# A nanobody against a methyltransferase DNA-binding domain

A leucine in a surface loop lay at the heart of the site, touched by three residues of the starting nanobody's CDR3. The target was a methylated-DNA-[protein]-cysteine S-methyltransferase DNA binding domain-containing protein from Gammaproteobacteria.

Target sequence: MNPEFREAVYQIIAAIPPGKVSSYGAVARQAGFPHHARFVGRLMSQLPEDTRLPWHRVLRSDRHIALVGTPAGQIQIQRLRDENIPVINDRVPKPYFLVPQ

Starting nanobody (VHH): ELQLVESGGGLVQAGGSLTVSCAASGRTISGLVMGWSRQAPGKERELVAGIFGNRTTYYADTVKGRFTISRDNAKNTLYLQMNSLKPEDTAMYYCAAAVYDGDGDPRDYWGQGTQVTVSG

Here is the predicted structure of the unmutated complex.
């Protein structure tokens, strides 16, 4: 994986403020690689369990929690709710997104 | 495309044991993040156990110590061993897997479920 892309993705995710969310595609575009959304997901899947990176603030472009059938998705939902971001039917409302879809 | 089929559900008395299986086809499950969820009538779906690509496991507090998740890569099958079953464990049990190497956003693939009924 391109180290420049990985570093950019980490910095972009780290900058997402509490109470707001972004998407895999938006992160990839901001990193300069607009077709690399799947690689954003892969990088996030490789984060250590004790990471302080706010990976929970990255969702699918259709506003769904990507991985609700796994521990990561359930942790994500709880962390979003702890930040007063509603998760309704596994989906976050549009006003919480930093950028339009 | 990944397909997941659960089996092994049935009727069991409280205090008993049951193993449910999730047979995968279309791709290997080695290294995938997977989980078992359950849904009782009128309740929300609940993740009860998960397994990460490095084989680290997760359990909900309600099943910790009673349930064991495992994966057999040679058989491409995920298992949930359920011991000391209680009537409140009665639910449809679903297998899911996370896939990151598709065309876009990561997504879950889900099976159709297998019913576990614990009579008490």
């Amino acid at each position: 994986m391109n180290p420049e892309f990985r570093e950019a993705v980490y910095q972009i995710i780290a900058a997402i403020p509490p109470g707001k969310v972004s998407s895999y595609g938006a992160v990839a575009r901001q990193a300069g690689f607009p077709h690399h959304a799947r690689f954003v997901g892969r990088l996030m899947s490789q984060l250590p369990e004790d990471t302080r990176l706010p990976w929970h603030r990255v969702l699918r472009s259709d506003r769904h929690i990507a991985l609700v059938g796994t521990p990561a998705g359930q942790i994500q939902i709880q962390r979003l709710r702890d930040e007063n971001i509603p998760v309704i039917n596994d989906r976050v409302p549009k006003p919480y997104f930093l950028v339009p879809q | 495309e990944l397909q997941l089929v659960e089996s092994g559900g049935g009727l069991v008395q409280a205090g008993g044991s049951l193993t449910v299986s999730c047979a995968a086809s279309g791709r290997t499950i080695s290294g995938l993040v997977m989980g078992w969820s359950r849904q009782a009538p009128g309740k929300e779906r609940e993740l009860v156990a998960g397994i990460f690509g490095n084989r680290t496991t997760y359990y909900a507090d309600t099943v910790k110590g009673r349930f064991t998740i495992s994966r057999d890569n040679a058989k491409n099958t995920l298992y949930l061993q359920m011991n000391s079953l209680k009537p409140e464990d009665t639910a449809m049990y679903y297998c899911a897997a996370a896939v990151y190497d598709g065309d876009g956003d990561p997504r879950d693939y889900w099976g159709q479920g297998t019913q576990v009924t614990v009579s008490g």

Every structure, and every gain, loss or tie in binding, was a computational estimate rather than a measurement. Each candidate carried one change and was compared with the parent, the best design up to that point. Residues were numbered sequentially along each chain, not by an antibody scheme.

## The Pro71 and Tyr24 patches of the target

The first candidate changed Tyr58 to Phe in CDR2, where the tyrosine rested against target Pro71. This tended to leave predicted binding alone, and the parent was kept. Phenylalanine made the same contact, suggesting that the ring sufficed in this setting.

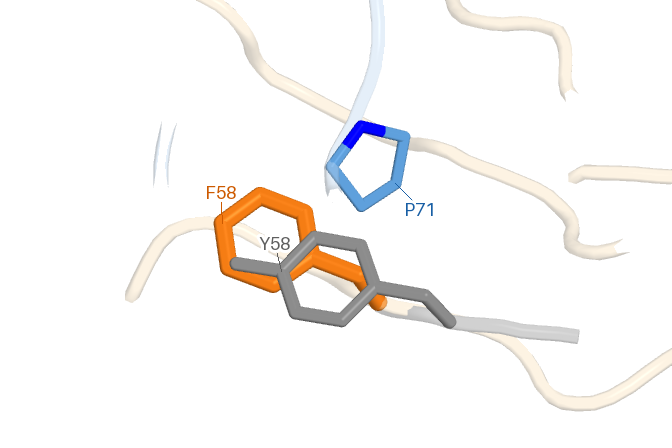
Tyr58 to Phe beside target Pro71, with the old side chain gray, the new one orange and the target blue. In every panel, a dashed line is a polar contact in that particular model; the text follows the consensus of the predictions, so the two can differ.

In CDR3, Pro106 to Met replaced a residue that lay against target Tyr24 and hydrogen-bonded through its backbone to target Arg60. The change seemed to hurt modelled binding. The candidate could not be placed reliably, perhaps because a flexible chain no longer held the loop as proline's ring had.

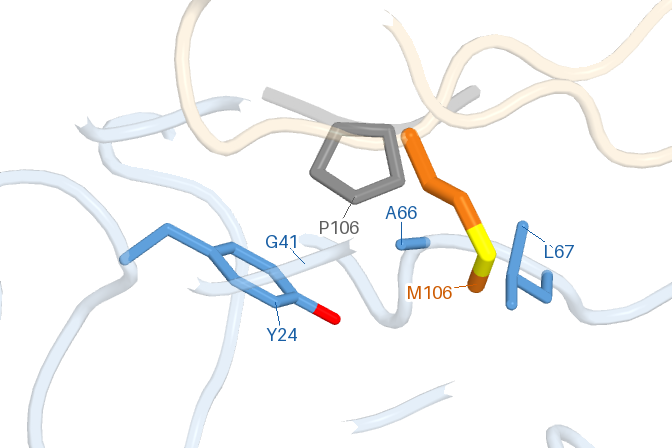
Pro106 to Met, laid onto the parent's pose near target Tyr24, Gly41, Ala66 and Leu67.

Gly50 to Phe added a ring in CDR2, where the glycine only grazed target Pro71. The parent was predicted to remain the better binder. No dependable pose emerged, and the ring may have been too large for the space.

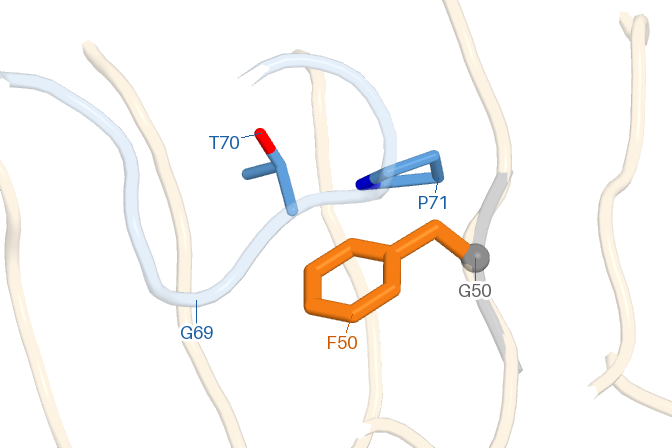
Gly50 to Phe, overlaid on the parent's pose beside target Gly69, Thr70 and Pro71.

Asp105 to Thr altered a CDR3 residue that contacted target Tyr24 and Arg60 and hydrogen-bonded to both the backbone and side chain of Ser61. As far as computed binding went, the change was detrimental. The new contacts were uncertain, but a short, uncharged threonine probably could not reproduce the carboxylate's hydrogen bonds.

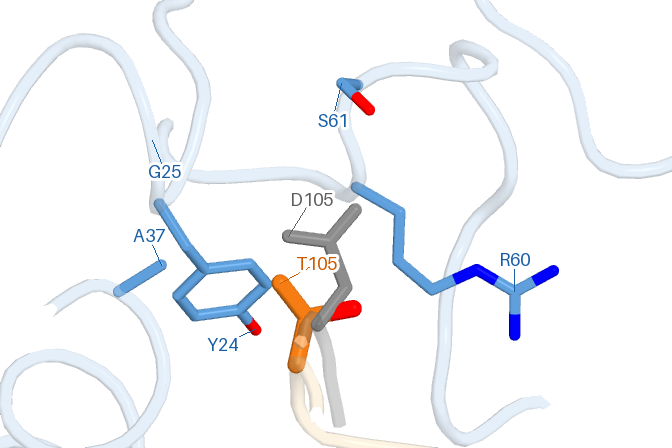
Asp105 to Thr among target Tyr24, Gly25, Ala37, Arg60 and Ser61.

## CDR3 and the neighbouring CDR1 surface

The next candidate changed Gly104 to Gln, at a CDR3 position that brushed target Ala37 and Arg38. This tended to worsen predicted binding. The model gave no firm pose; the loop may have needed a small or flexible residue here.

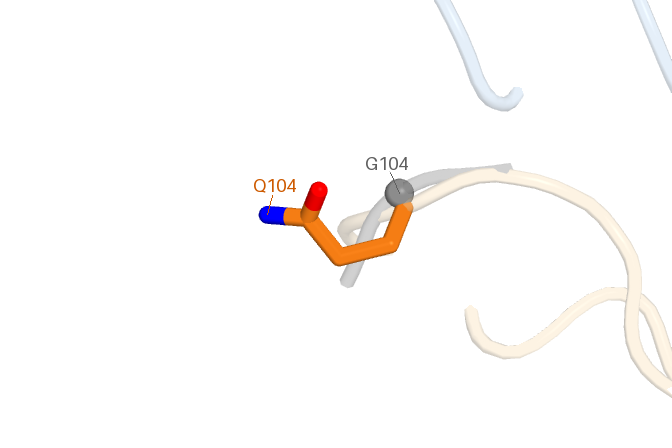
Gly104 to Gln, with no target residue close enough to be drawn.

Pro106 to Tyr put an aromatic side chain in place of the proline that met target Tyr24 and Arg60. In the model, the change seemed to hurt binding. The pose was unresolved, as with methionine, and together the two results suggested a need for proline's compact shape or constrained backbone.

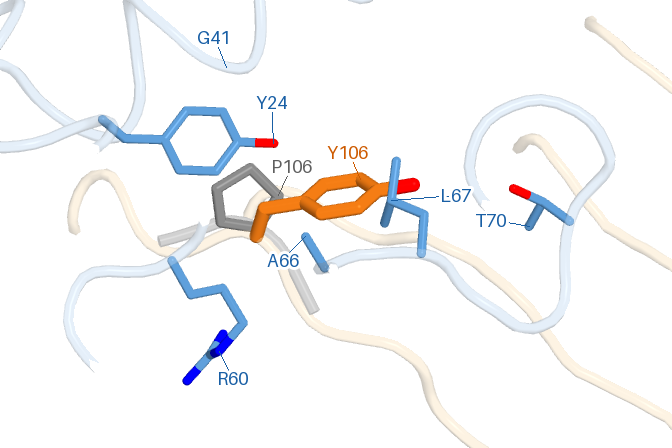
Pro106 to Tyr, laid onto the parent's pose near target Tyr24, Arg60 and Leu67.

Ala98 to Ile enlarged a CDR3 side chain that sat against target Leu67. The parent was expected to bind better than this candidate. No trustworthy placement was found, possibly because a branched side chain crowded a space suited to a methyl group.

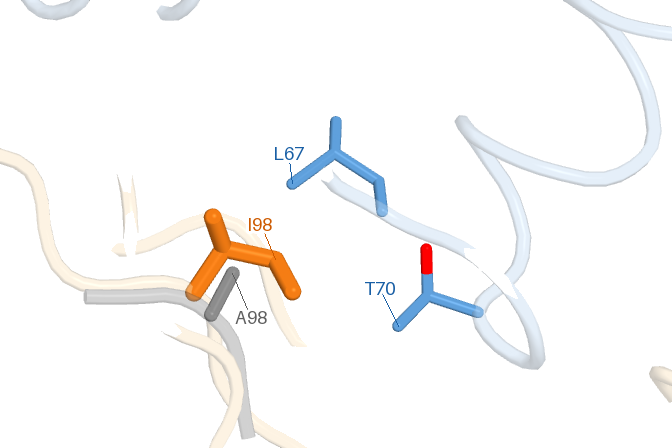
Ala98 to Ile beside target Leu67 and Thr70.

In CDR1, Gly35 to Thr added a side chain where the binder made only glancing contact with target Gly69. For predicted binding, this was detrimental. The geometry remained uncertain, although threonine may have obstructed the close approach of the target loop.

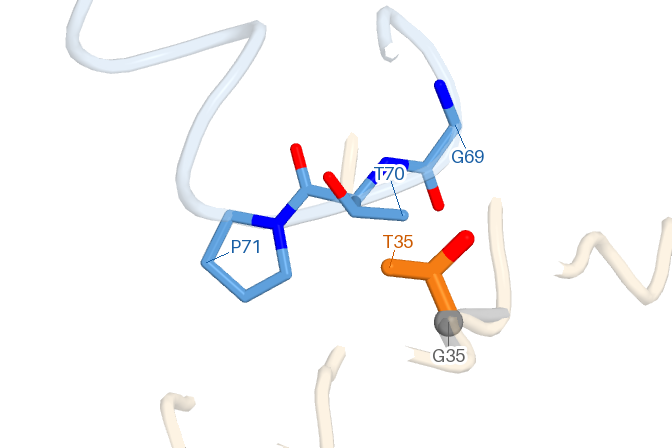
Gly35 to Thr, overlaid on the parent's pose near target Gly69, Thr70 and Pro71.

Gly102 to Glu placed an acid at a CDR3 position that skimmed target Arg38. It tended to weaken modelled binding. With no reliable pose, there was no evidence of a salt bridge, and the loss of glycine's flexibility may have outweighed any charge attraction.

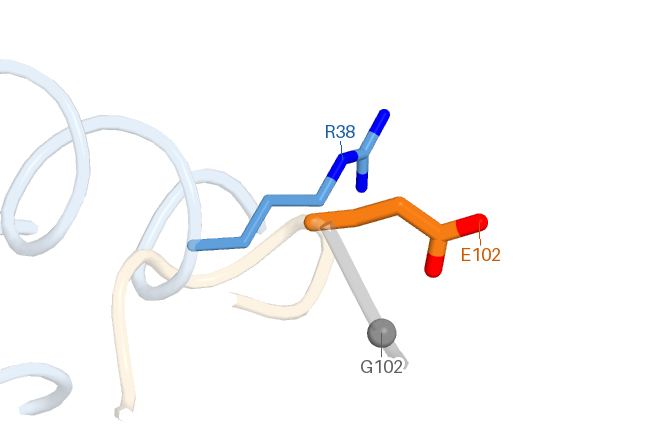
Gly102 to Glu, laid onto the parent's pose beside target Arg38.

## The polar surface at target Arg60, Ser61 and Glu49

Asp105 to Glu lengthened the binder's acid that engaged target Tyr24, Arg60 and Ser61. The change seemed to help predicted binding, and the candidate became the parent. Glu105 kept those contacts, packed against Ser61 and added two hydrogen bonds, one to the backbone of target Gly25 and one from its own backbone to Arg60. Binder Tyr100 meanwhile lost contact with target Gly41. Taken with the threonine result, this suggested that the site preferred a carboxylate, which one extra methylene positioned better.

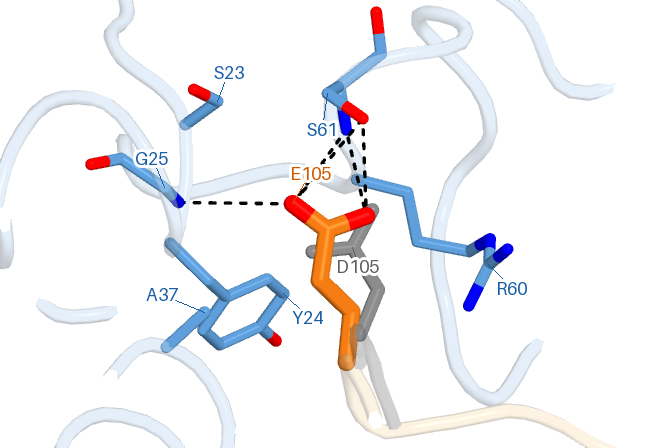
Asp105 to Glu among target Tyr24, Gly25, Arg60 and Ser61.

Thr56 to Arg altered a CDR2 residue that had no consistent contact with the target. With arginine in place, the parent was predicted to be outperformed, and the change was carried forward. Arg56 formed a salt bridge with target Glu49. Its length and positive charge probably let it engage an acid beyond threonine's reach.

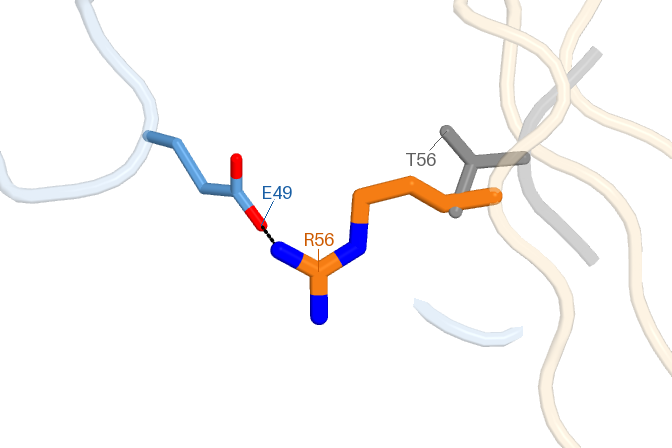
Thr56 to Arg beside target Glu49.

## CDR3 along target Arg38 and the Leu67 loop

Arg107 to Phe replaced a binder residue in light contact with target Arg60, Ala66 and Leu67. As far as modelled binding went, it was detrimental. Phenylalanine touched the same residues just as lightly, while binder Glu105 lost its hydrogen bond to target Gly25. These small differences did not clearly explain the result.

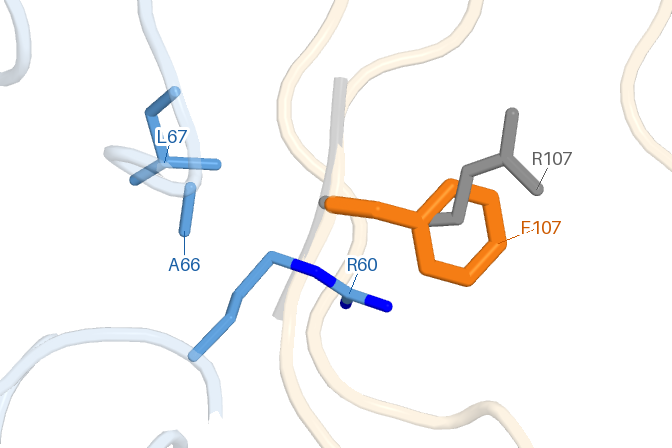
Arg107 to Phe near target Arg60, Ala66 and Leu67.

Ala98 to Thr introduced a polar, branched side chain where the binder's alanine met target Leu67. Predicted binding tended to be far worse. The pose could not be established. As with isoleucine, added bulk was a likely cause, and burying a hydroxyl against leucine may have carried a further cost.

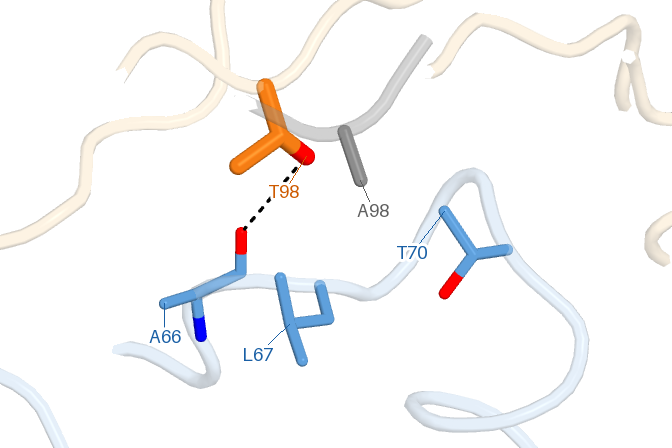
Ala98 to Thr beside target Ala66, Leu67 and Thr70.

Gly104 to Ser modified a binder glycine that, in this parent, just reached target Arg38. The change seemed to do little to computed binding and was not retained. Serine also only grazed Arg38, and the bond from binder Glu105 to target Gly25 disappeared, apparently at little cost. The position may have tolerated a small side chain better than glutamine, though the two were tested on different parents.

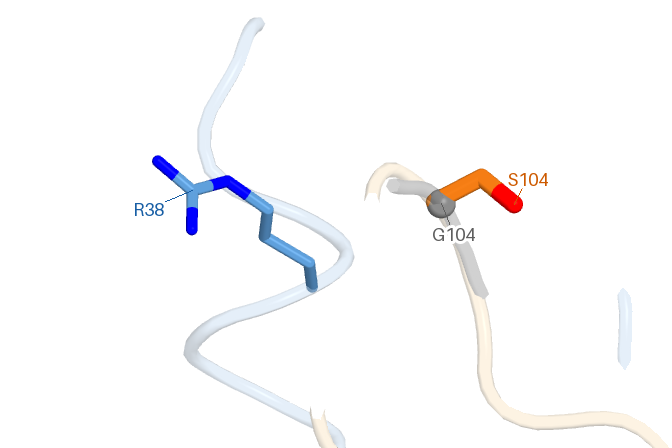
Gly104 to Ser near target Arg38.

Ala98 to Phe exchanged the binder's methyl group against target Leu67 for an aromatic side chain. The parent was predicted to be by far the better binder. No convincing pose was obtained. All three larger residues had fared worse here, whether polar or hydrophobic, which pointed to a limit on size.

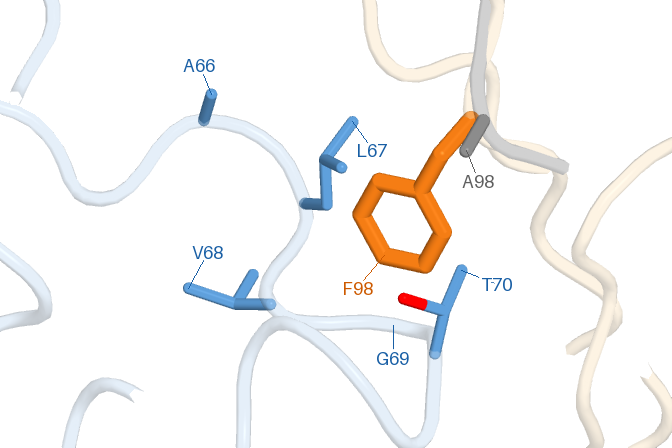
Ala98 to Phe, overlaid on the parent's pose along target Ala66 to Thr70.

Asp108 to Thr altered a CDR3 residue that paired backbone to backbone with target Ala66, leaned on Leu67 and hydrogen-bonded to the backbone of Val68 and Gly69. For predicted binding, the change was highly beneficial, and the candidate became the parent. Thr108 preserved the backbone pairing, hydrogen-bonded to the backbone of Ala66 and Val68, and packed against Val68. Elsewhere, binder Val33 gained contact with target Pro71, and binder Tyr58 gained a hydrogen bond to target Gln74. A hydroxyl, able both to donate and to accept hydrogen bonds, probably suited this backbone without the cost of burying a charge.

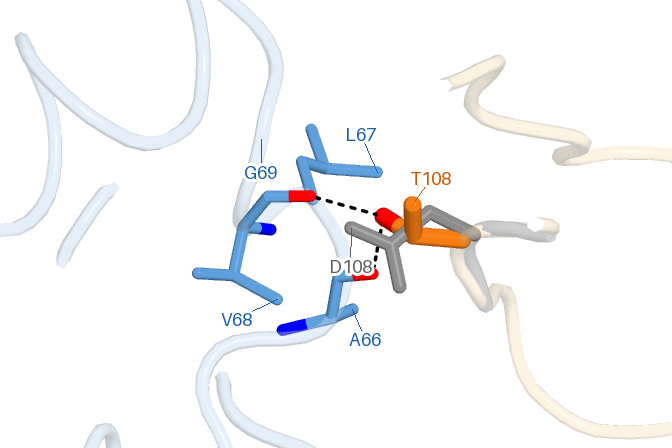
Asp108 to Thr beside target Ala66, Leu67, Val68 and Gly69.

Thr108 to Ile kept the branching but removed the hydroxyl of the residue bonded to target Ala66 and Val68. This tended to worsen modelled binding. Ile108 retained the backbone pairing and contacted target Leu67 and Val68, but the side-chain hydrogen bonds were gone, as was the backbone bond from binder Glu105 to target Arg60. Threonine's advantage therefore probably depended on its hydroxyl.

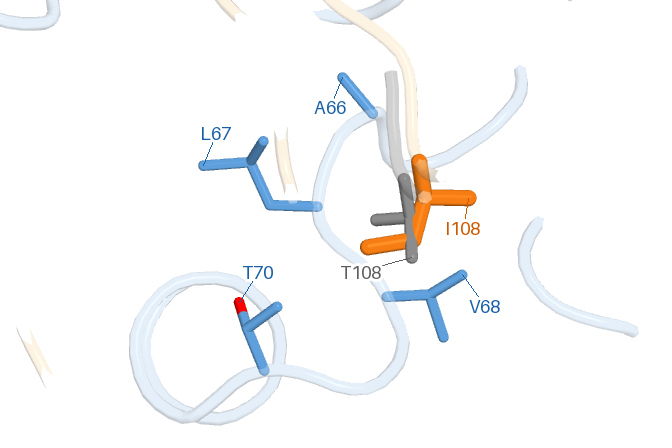
Thr108 to Ile beside target Ala66, Leu67, Val68 and Thr70.

## The whole interface

The best design combined Asp105 to Glu, Thr56 to Arg and Asp108 to Thr. It was predicted to bind far better than the start, and its interface was modelled with confidence.

Best design: ELQLVESGGGLVQAGGSLTVSCAASGRTISGLVMGWSRQAPGKERELVAGIFGNRRTYYADTVKGRFTISRDNAKNTLYLQMNSLKPEDTAMYYCAAAVYDGDGEPRTYWGQGTQVTVSG

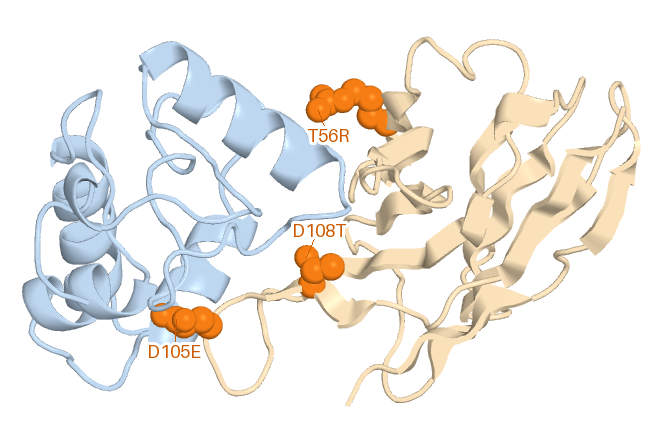
The whole complex, with the target pale blue, the binder pale orange and the side chains that differ from the start as orange spheres.

The predictions favored a CDR3 that followed the target's Arg60 to Gly69 loop, with a long acid at binder position 105, proline at 106 and a small hydroxyl-bearing residue at 108. They also favored a long, positive side chain at binder position 56, opposite target Glu49. Binder Val33, Leu47, Phe52 and Tyr58 covered the target's Pro71 patch, while binder Tyr100 and Trp110 met target Leu67 and Val68, respectively. Of these supporting positions only 58 was varied, and either aromatic ring served in the starting design.

The predictions disfavored anything larger than alanine at binder position 98, an aromatic replacement for Arg107, and the side chains tried in place of Gly35, Gly50 and Gly102. Position 104 accepted serine but not glutamine. Overall, they favored well-placed polar groups where the target offered partners, and no added bulk where the binder's small residues approached it.